Interviewer: The target is an Lrp/AsnC family transcriptional regulator: MNTEILKLIERDARLSDEQIATMIGSDAATVRAEIKKMEDEGIILAYKTTVNWERTNTESVTAMIDVKLTPQADRGFDRVAEKIYNFPEVKSVYLMSGAYDLSVIIEGRTMKEVAFFVSQKLAPIDSVISTATHFVLHKYKDTGVLFSKHAIDERSNCN

The starting minibinder is: GDDDDDSDAARRKRLRFLAGQAGIMLRVVLYYKERAKGGDPYAQRQYRLARRDLLMFLEEMRRN

Co-folded model of the target and the binder:
């Protein structure tokens, strides 16, 4: 039961308790109680909206920054990750299995702000050896959401 | 060792990271410049913003 509710909410967080109940063969009161319990237990952390900022006038820049660290003992990766995820610009921090140790997703208003974040906030961290910044030029799909939905003007205006 | 050596190393590291960012930003400017030639309003706007950002970044680098 709880996993089914989680899968539905992950796909569409605007589903009502009644809609979920119909989909899983339950009742709305039971669904509401299970959702509340999972929120209280920290299984459901947040409800988020995917916004196509490219279609707005708001300045927004996304970058993916690969971070290479010196060899870390025990909880060393956790300590560095904590320093990084406490910066408000940082949207994601992942411990990676590849050539780089952390993958950091950042949103800023401008490329300049992102560039200065790297030099002014990442570089001073002693264990950070190097970084590789990858600016997102265009978003095609993110968190299962196609950014081309309702992009009629983009395709119609080409050529 | 001492405070000068550690401070110089940290400063050189930050300058290295800073200098590398200019090259990355230029690639973004050139990408949008090329796409803006096709008349795409989004690319035209992003080209102007990216160019502004690069120029401001370079100016701040020169002052520091």
């Amino acid at each position: 039961m709880n996993t089914e509710i989680l899968k539905l909410i992950e796909r569409d967080a605007r589903l009502s308790d009644e809609q979920i109940a119909t989909m899983i063969g339950s009742d709305a009161a039971t669904v509401r109680a299970e959702i509340k319990k999972m929120e209280d237990e920290g299984i459901i952390l947040a409800y988020k909206t995917t916004v196509n900022w490219e279609r707005t006038n708001t300045e927004s820049v996304t970058a993916m920054i690969d971070v290479k660290l010196t060899p870390q003992a025990d909880r060393g990766f956790d300590r560095v990750a904590e320093k990084i995820y406490n910066f408000p610009e940082v949207k994601s921090v992942y411990l990676m299995s590849g050539a780089y140790d952390l993958s950091v997703i950042i949103e800023g208003r401008t490329m300049k702000e992102v560039a200065f974040f790297v030099s002014q906030k990442l570089a001073p961290i002693d264990s950070v050896i190097s970084t590789a910044t990858h600016f997102v030029l265009h978003k095609y799909k993110d968190t299962g959401v196609l950014f081309s939905k309702h992009a009629i003007d983009e395709r119609s205006n080409c050529n | 060792g001492d405070d000068d050596d550690d401070s110089d190393a940290a400063r050189r590291k930050r300058l290295r990271f800073l200098a590398g960012q200019a090259g990355i930003m230029l690639r973004v400017v050139l990408y949008y410049k090329e796409r803006a030639k096709g008349g795409d309003p989004y690319a035209q706007r992003q080209y102007r913003l990216a160019r502004r950002d690069l120029l401001m970044f370079l100016e701040e680098m020169r002052r520091n």

Designer: Every structure and binding outcome here is a computer prediction, not a measurement.

Interviewer: The first round makes Q21M/D53Q in the binder. What do the original residues touch?

Designer: Gln21 lies against target Ala115 and Val118 and hydrogen-bonds to Thr133; Asp53 meets target Thr110 and bonds to Met111's backbone. Predicted affinity falls sharply, and no reliable pose emerges. Lost hydrogen bonds may be responsible, but the changes cannot be separated.

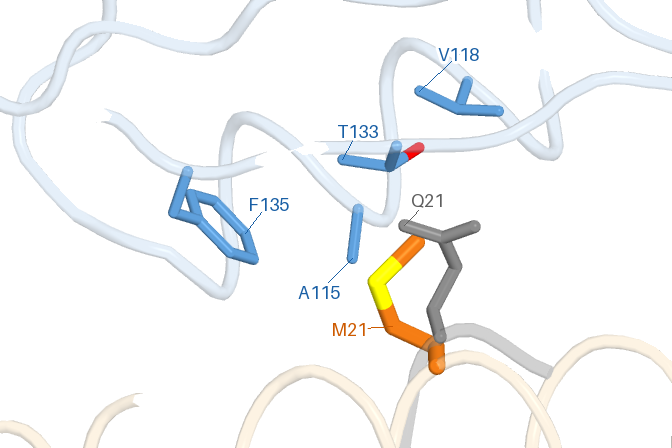
Q21M near target Ala115, Val118 and Thr133, with the old side chain gray, the new orange and target residues blue. Throughout, dashed lines are the polar contacts of just the one model drawn; some don't hold up in repeat predictions, and the text doesn't count them.

Interviewer: And D53Y alone, replacing that partner of target Met111?

Designer: It ranks far lower, with no dependable placement. A bulky ring probably cannot mimic aspartate's close approach to the backbone.

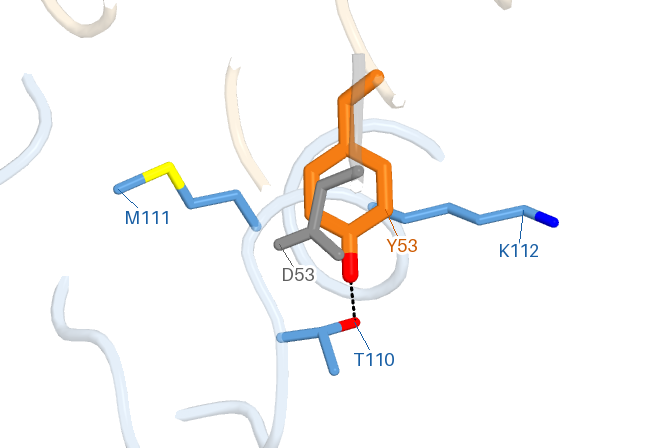
D53Y near target Thr110, Met111 and Lys112.

Interviewer: What about Q21E, at the hydrogen bond to target Thr133?

Designer: Predicted affinity rises, making this the parent for subsequent changes. Glu21 keeps glutamine's contacts, and binder Arg16 gains a bond to target Ile129's backbone. The carboxylate may accept the threonine's hydrogen bond more strongly.

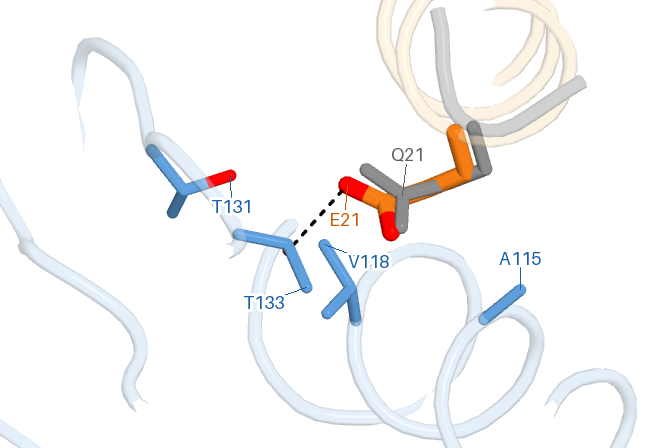
Q21E near target Ala115, Val118 and Thr133.

Interviewer: How does R14V/R35K fare?

Designer: Arg14 grazes target Ser119, while Arg35 has no lasting contact. The variant ranks about level, so the parent stays. Val14 only brushes target Ser119 and Ala123, and Lys35 remains free, suggesting little is at stake.

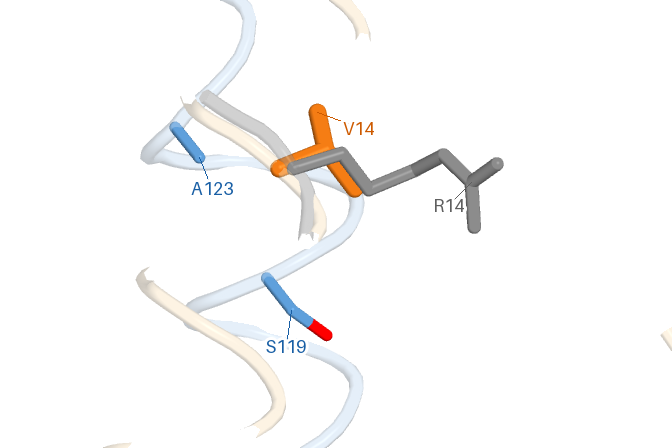
R14V near target Ser119 and Ala123.

Interviewer: What happens with K13R?

Designer: Lys13 hydrogen-bonds to the target backbone at Ala123, Ile125 and Val128. Predicted affinity falls. Arginine misses Ile125, so lysine's compact charged tip seems to fit this cluster of carbonyls better than a broad, flat one.

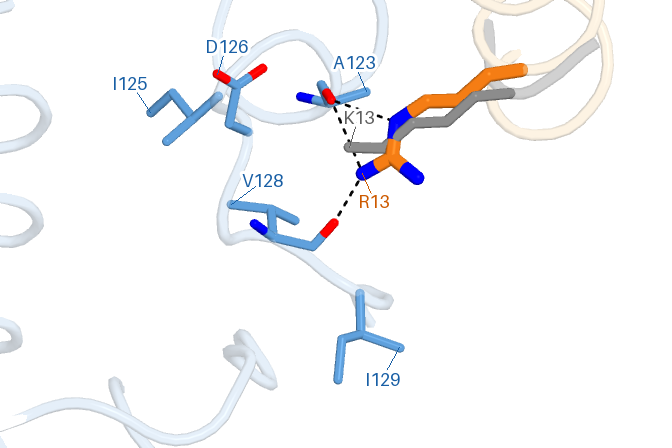
K13R near target Ala123, Ile125 and Val128.

Interviewer: And R14Y/A50L?

Designer: Arg14 and Ala50 only skim target Ser119 and Met111, respectively. The pair ranks far lower than the parent. Both replacements press more fully against those partners, so the contacts don't explain the drop.

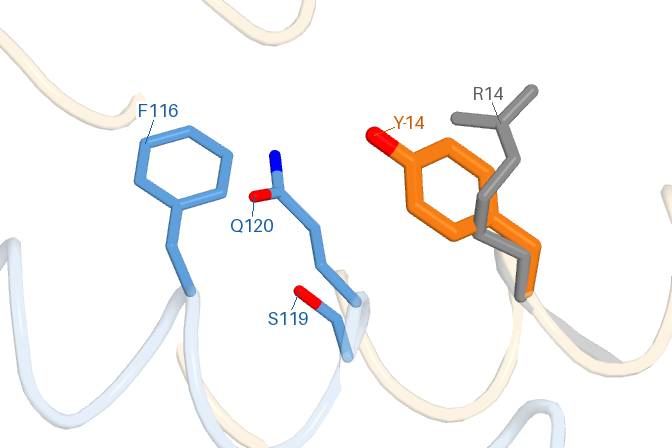
R14Y near target Phe116 and Ser119.

Interviewer: What does F17M do?

Designer: Phe17, on the first helix, covers target Ser119, Ala123 and Val128 through Thr131. Predicted affinity falls. Methionine retains only Ala123 and Thr131, probably because a slender chain cannot cover what the ring does.

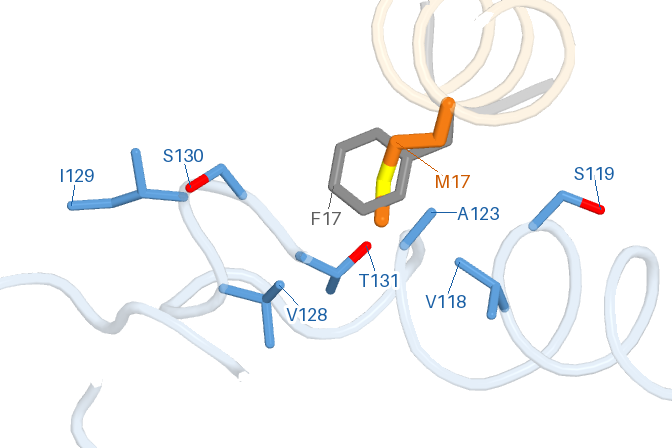
F17M near target Ala123 and Val128 through Thr131.

Interviewer: What about K13V/E21A?

Designer: Lys13 holds the target backbone around Ile125, and Glu21 bonds to target Thr133. This ranks far lower, without a trustworthy pose. Neither new side chain can hydrogen-bond, a plausible cause, though their shares are unknown.

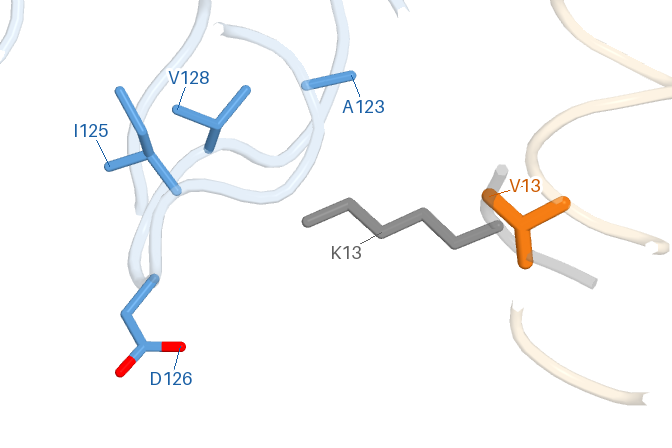
K13V near target Ala123, Ile125 and Val128.

Interviewer: And K13F/E60P?

Designer: Besides that lysine, this replaces Glu60, which touches target Phe116 and forms a salt bridge with Lys112. Predicted affinity falls steeply, and the placement is uncertain. Phenylalanine cannot donate lysine's bonds and proline may distort the second helix; either could matter.

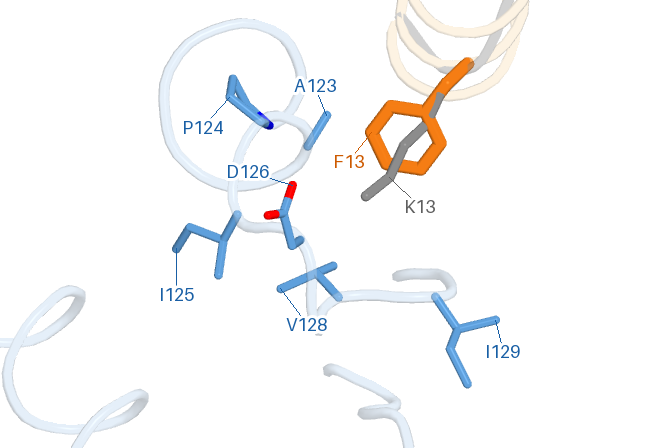
K13F laid onto the parent's pose, near target Ala123, Ile125 and Val128.

Interviewer: What comes of I24A/M25I?

Designer: Ile24 rests on target Thr133 and Phe135, and Met25 on target Met111 and Phe135. The variant ranks higher and becomes the parent. Both positions keep their partners, so contacts alone give no explanation. Shorter side chains may seat the helix more comfortably, but neither change earns individual credit.

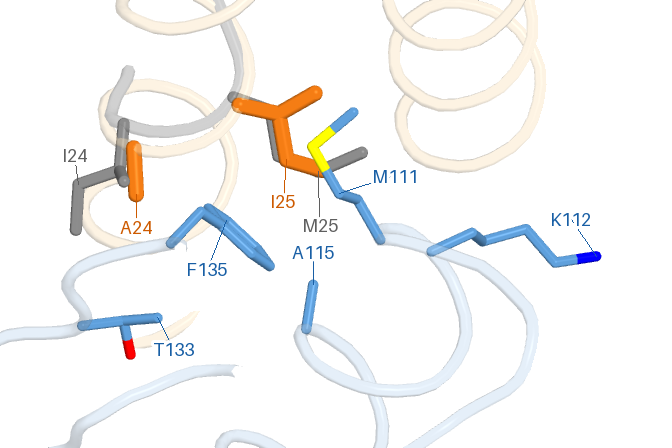
I24A/M25I near target Met111, Thr133 and Phe135.

Interviewer: How about Y42E?

Designer: Tyr42 touches and hydrogen-bonds to target Glu54. Predicted affinity is essentially unchanged, and the parent stays. Glu42 makes no lasting contact, suggesting this interaction is dispensable.

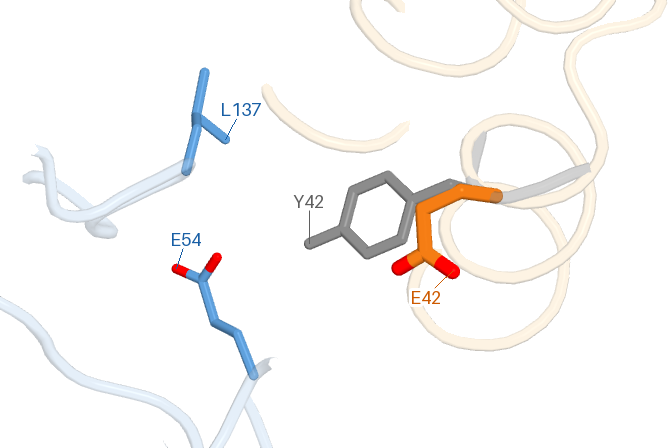
Y42E near target Glu54 and Leu137.

Interviewer: And F17I/E21I?

Designer: Phe17 spans target Ala123 and Val128 through Thr131, while Glu21 bonds to target Thr133. The pair ranks far lower. Ile17 reaches only target Ala123; Ile21 still meets target Ala115 and Val118 but lacks the hydrogen bond. Together they probably release the target's strand.

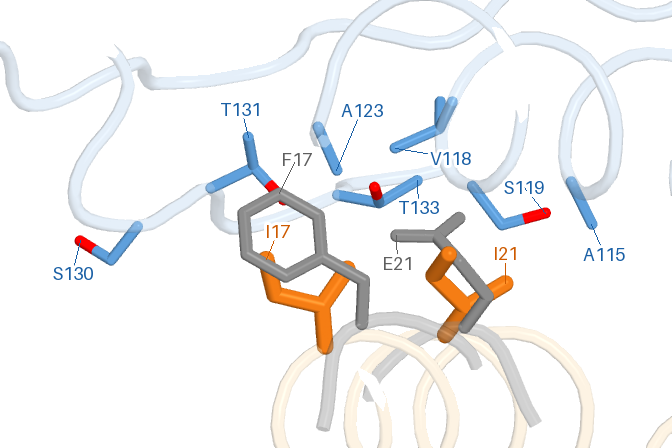
F17I/E21I near target Val118, Ala123, Thr131 and Thr133.

Interviewer: What if F17G takes that ring off the strand?

Designer: Predicted affinity falls. Gly17 has no stable contact, and binder Lys13 loses its bonds to target Ala123 and Ile125. The ring may therefore also help position the lysine.

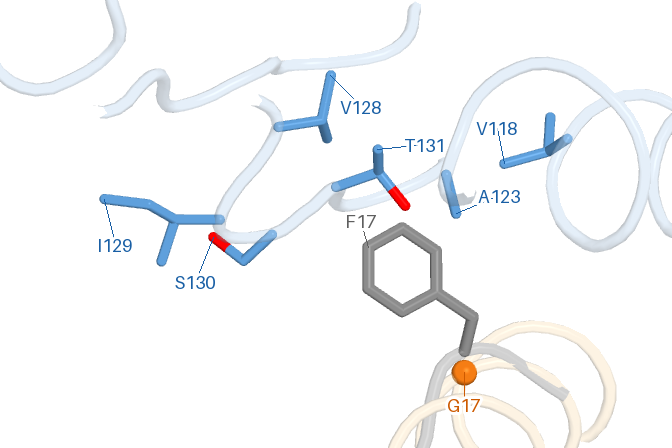
F17G near target Ala123 and Val128 through Thr131.

Interviewer: Where does V28L land?

Designer: Val28 nestles among target Met111, Phe135 and Leu137. The change ranks far lower. Leucine loses Leu137, and binder Ala24 leaves target Thr133. This hydrophobic site appears to lack room for the longer side chain.

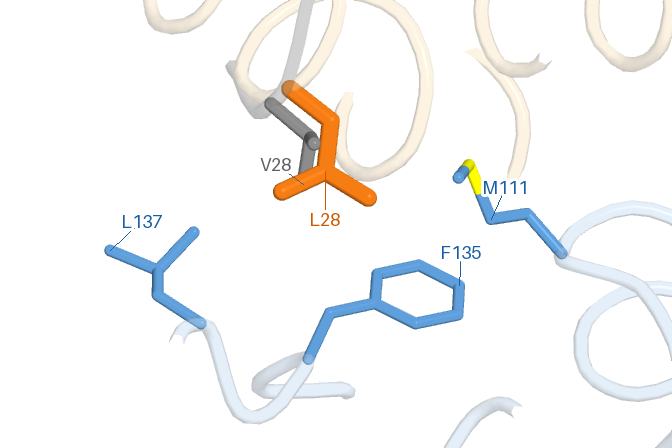
V28L near target Met111, Phe135 and Leu137.

Interviewer: And I25T, where isoleucine sits against target Met111 and Phe135?

Designer: There is a large fall in predicted affinity. Threonine hardly reaches either residue, the binder shifts, and its Lys13 lets go of target Ala123 and Ile125. A smaller, polar side chain likely suits this greasy patch poorly.

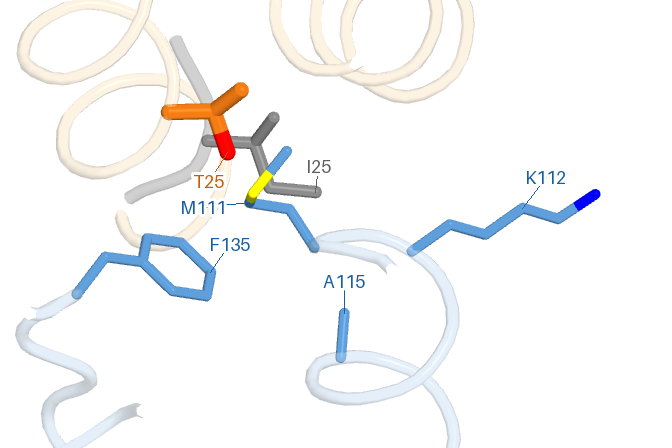
I25T near target Met111 and Phe135.

Interviewer: What about F57V?

Designer: Phe57, on the second helix, contacts target Lys112, Ala115 and Phe116. Predicted affinity rises, and this becomes the parent. Valine keeps only Lys112, but binder Arg14, Phe17 and Leu18 gain packing against target Ser119, Val118 and Ala115, respectively. Removing bulk may let the first helix settle closer.

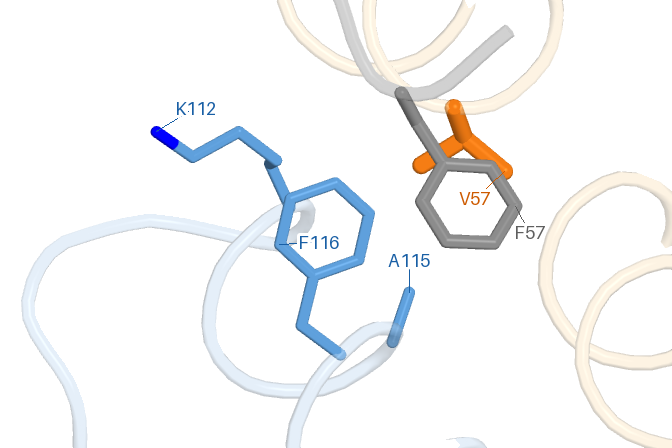
F57V near target Lys112, Ala115 and Phe116.

Interviewer: How does A43D compare?

Designer: Ala43 has no regular partner on the target. The variant ranks about the same and is not kept. Aspartate finds no partner either, which probably explains the indifference.

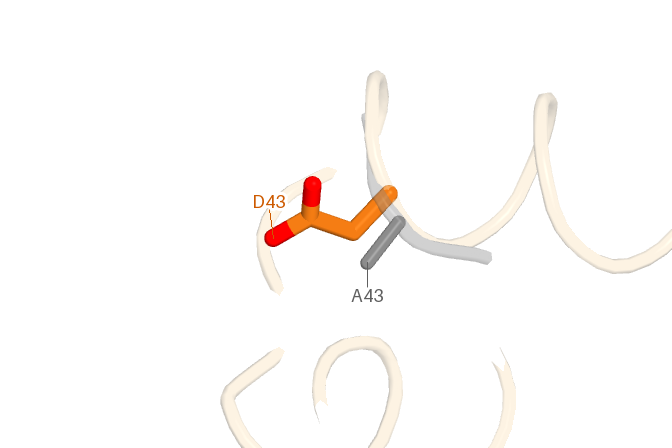
A43D, with no target residue close enough to draw.

Interviewer: And K13D/R52P?

Designer: Lys13 bonds to the target's loop backbone, and Arg52 forms a salt bridge with target Glu59. Predicted affinity falls heavily. Neither replacement holds a contact. Aspartate is presumably a poor match for carbonyl oxygens, and proline may disrupt the helix, so the blame cannot be assigned.

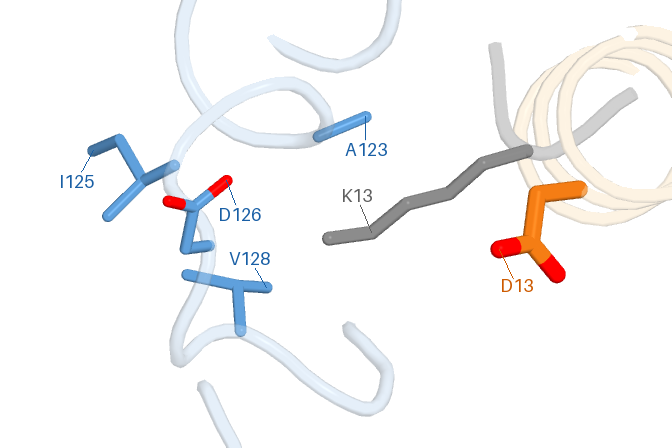
K13D near target Ala123, Ile125, Asp126 and Val128.

Interviewer: What does D40H do?

Designer: Asp40, in the binder's loop, has no persistent target contact. Predicted affinity holds roughly steady, and the parent stays. Histidine reaches the target's terminal Asn159, apparently to little benefit.

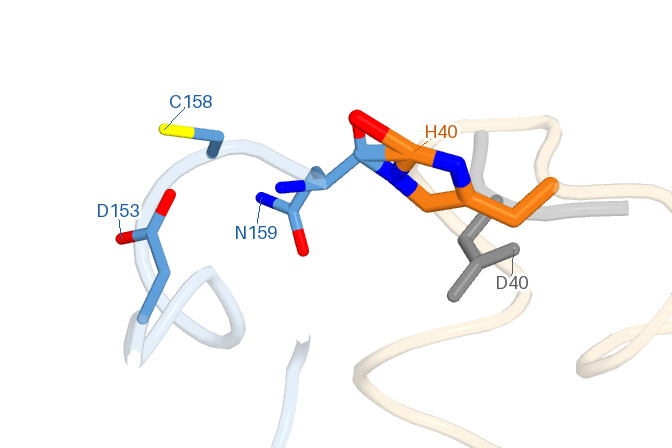
D40H near target Asp153, Cys158 and Asn159.

Interviewer: Which design ranks highest overall?

Designer: The one carrying Q21E/I24A/M25I/F57V, which ranks far higher than the start and has a confidently predicted interface: GDDDDDSDAARRKRLRFLAGEAGAILRVVLYYKERAKGGDPYAQRQYRLARRDLLMVLEEMRRN

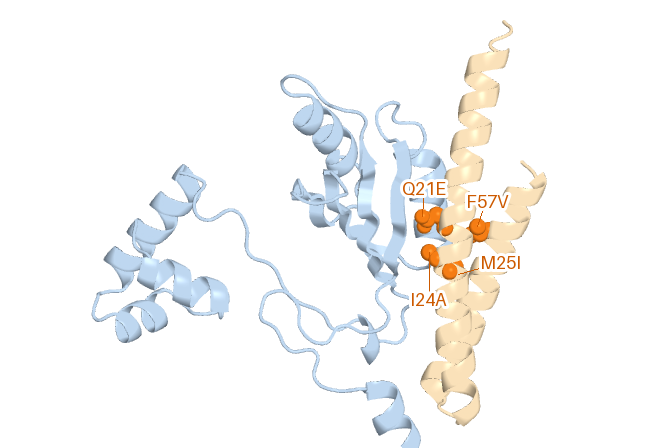
The final complex, with the target pale blue, the binder pale orange and side chains that differ from the start as orange spheres.

Interviewer: So what does this target want from a binder?

Designer: The predictions favor a first helix combining precise hydrogen bonds with closely sized packing. That means lysine at binder position 13 for the target's loop carbonyls, phenylalanine at 17 across the adjoining strand, and glutamate at 21 for target Thr133. Around target Met111 and Phe135, they favor compact hydrophobic residues: alanine at 24 together with isoleucine at 25, and valine at 28.

On the second helix, they favor aspartate at 53 for target Met111's backbone, and valine over phenylalanine at 57. Binder positions 35, 40, 42 and 43 tolerate the changes tried.

They argue against replacing binder Lys13, even with arginine, removing the ring at 17, making 25 small and polar, or enlarging 28 or 53. Nonpolar residues at 21 and prolines in the second helix also look unfavorable, though these appear only alongside other changes.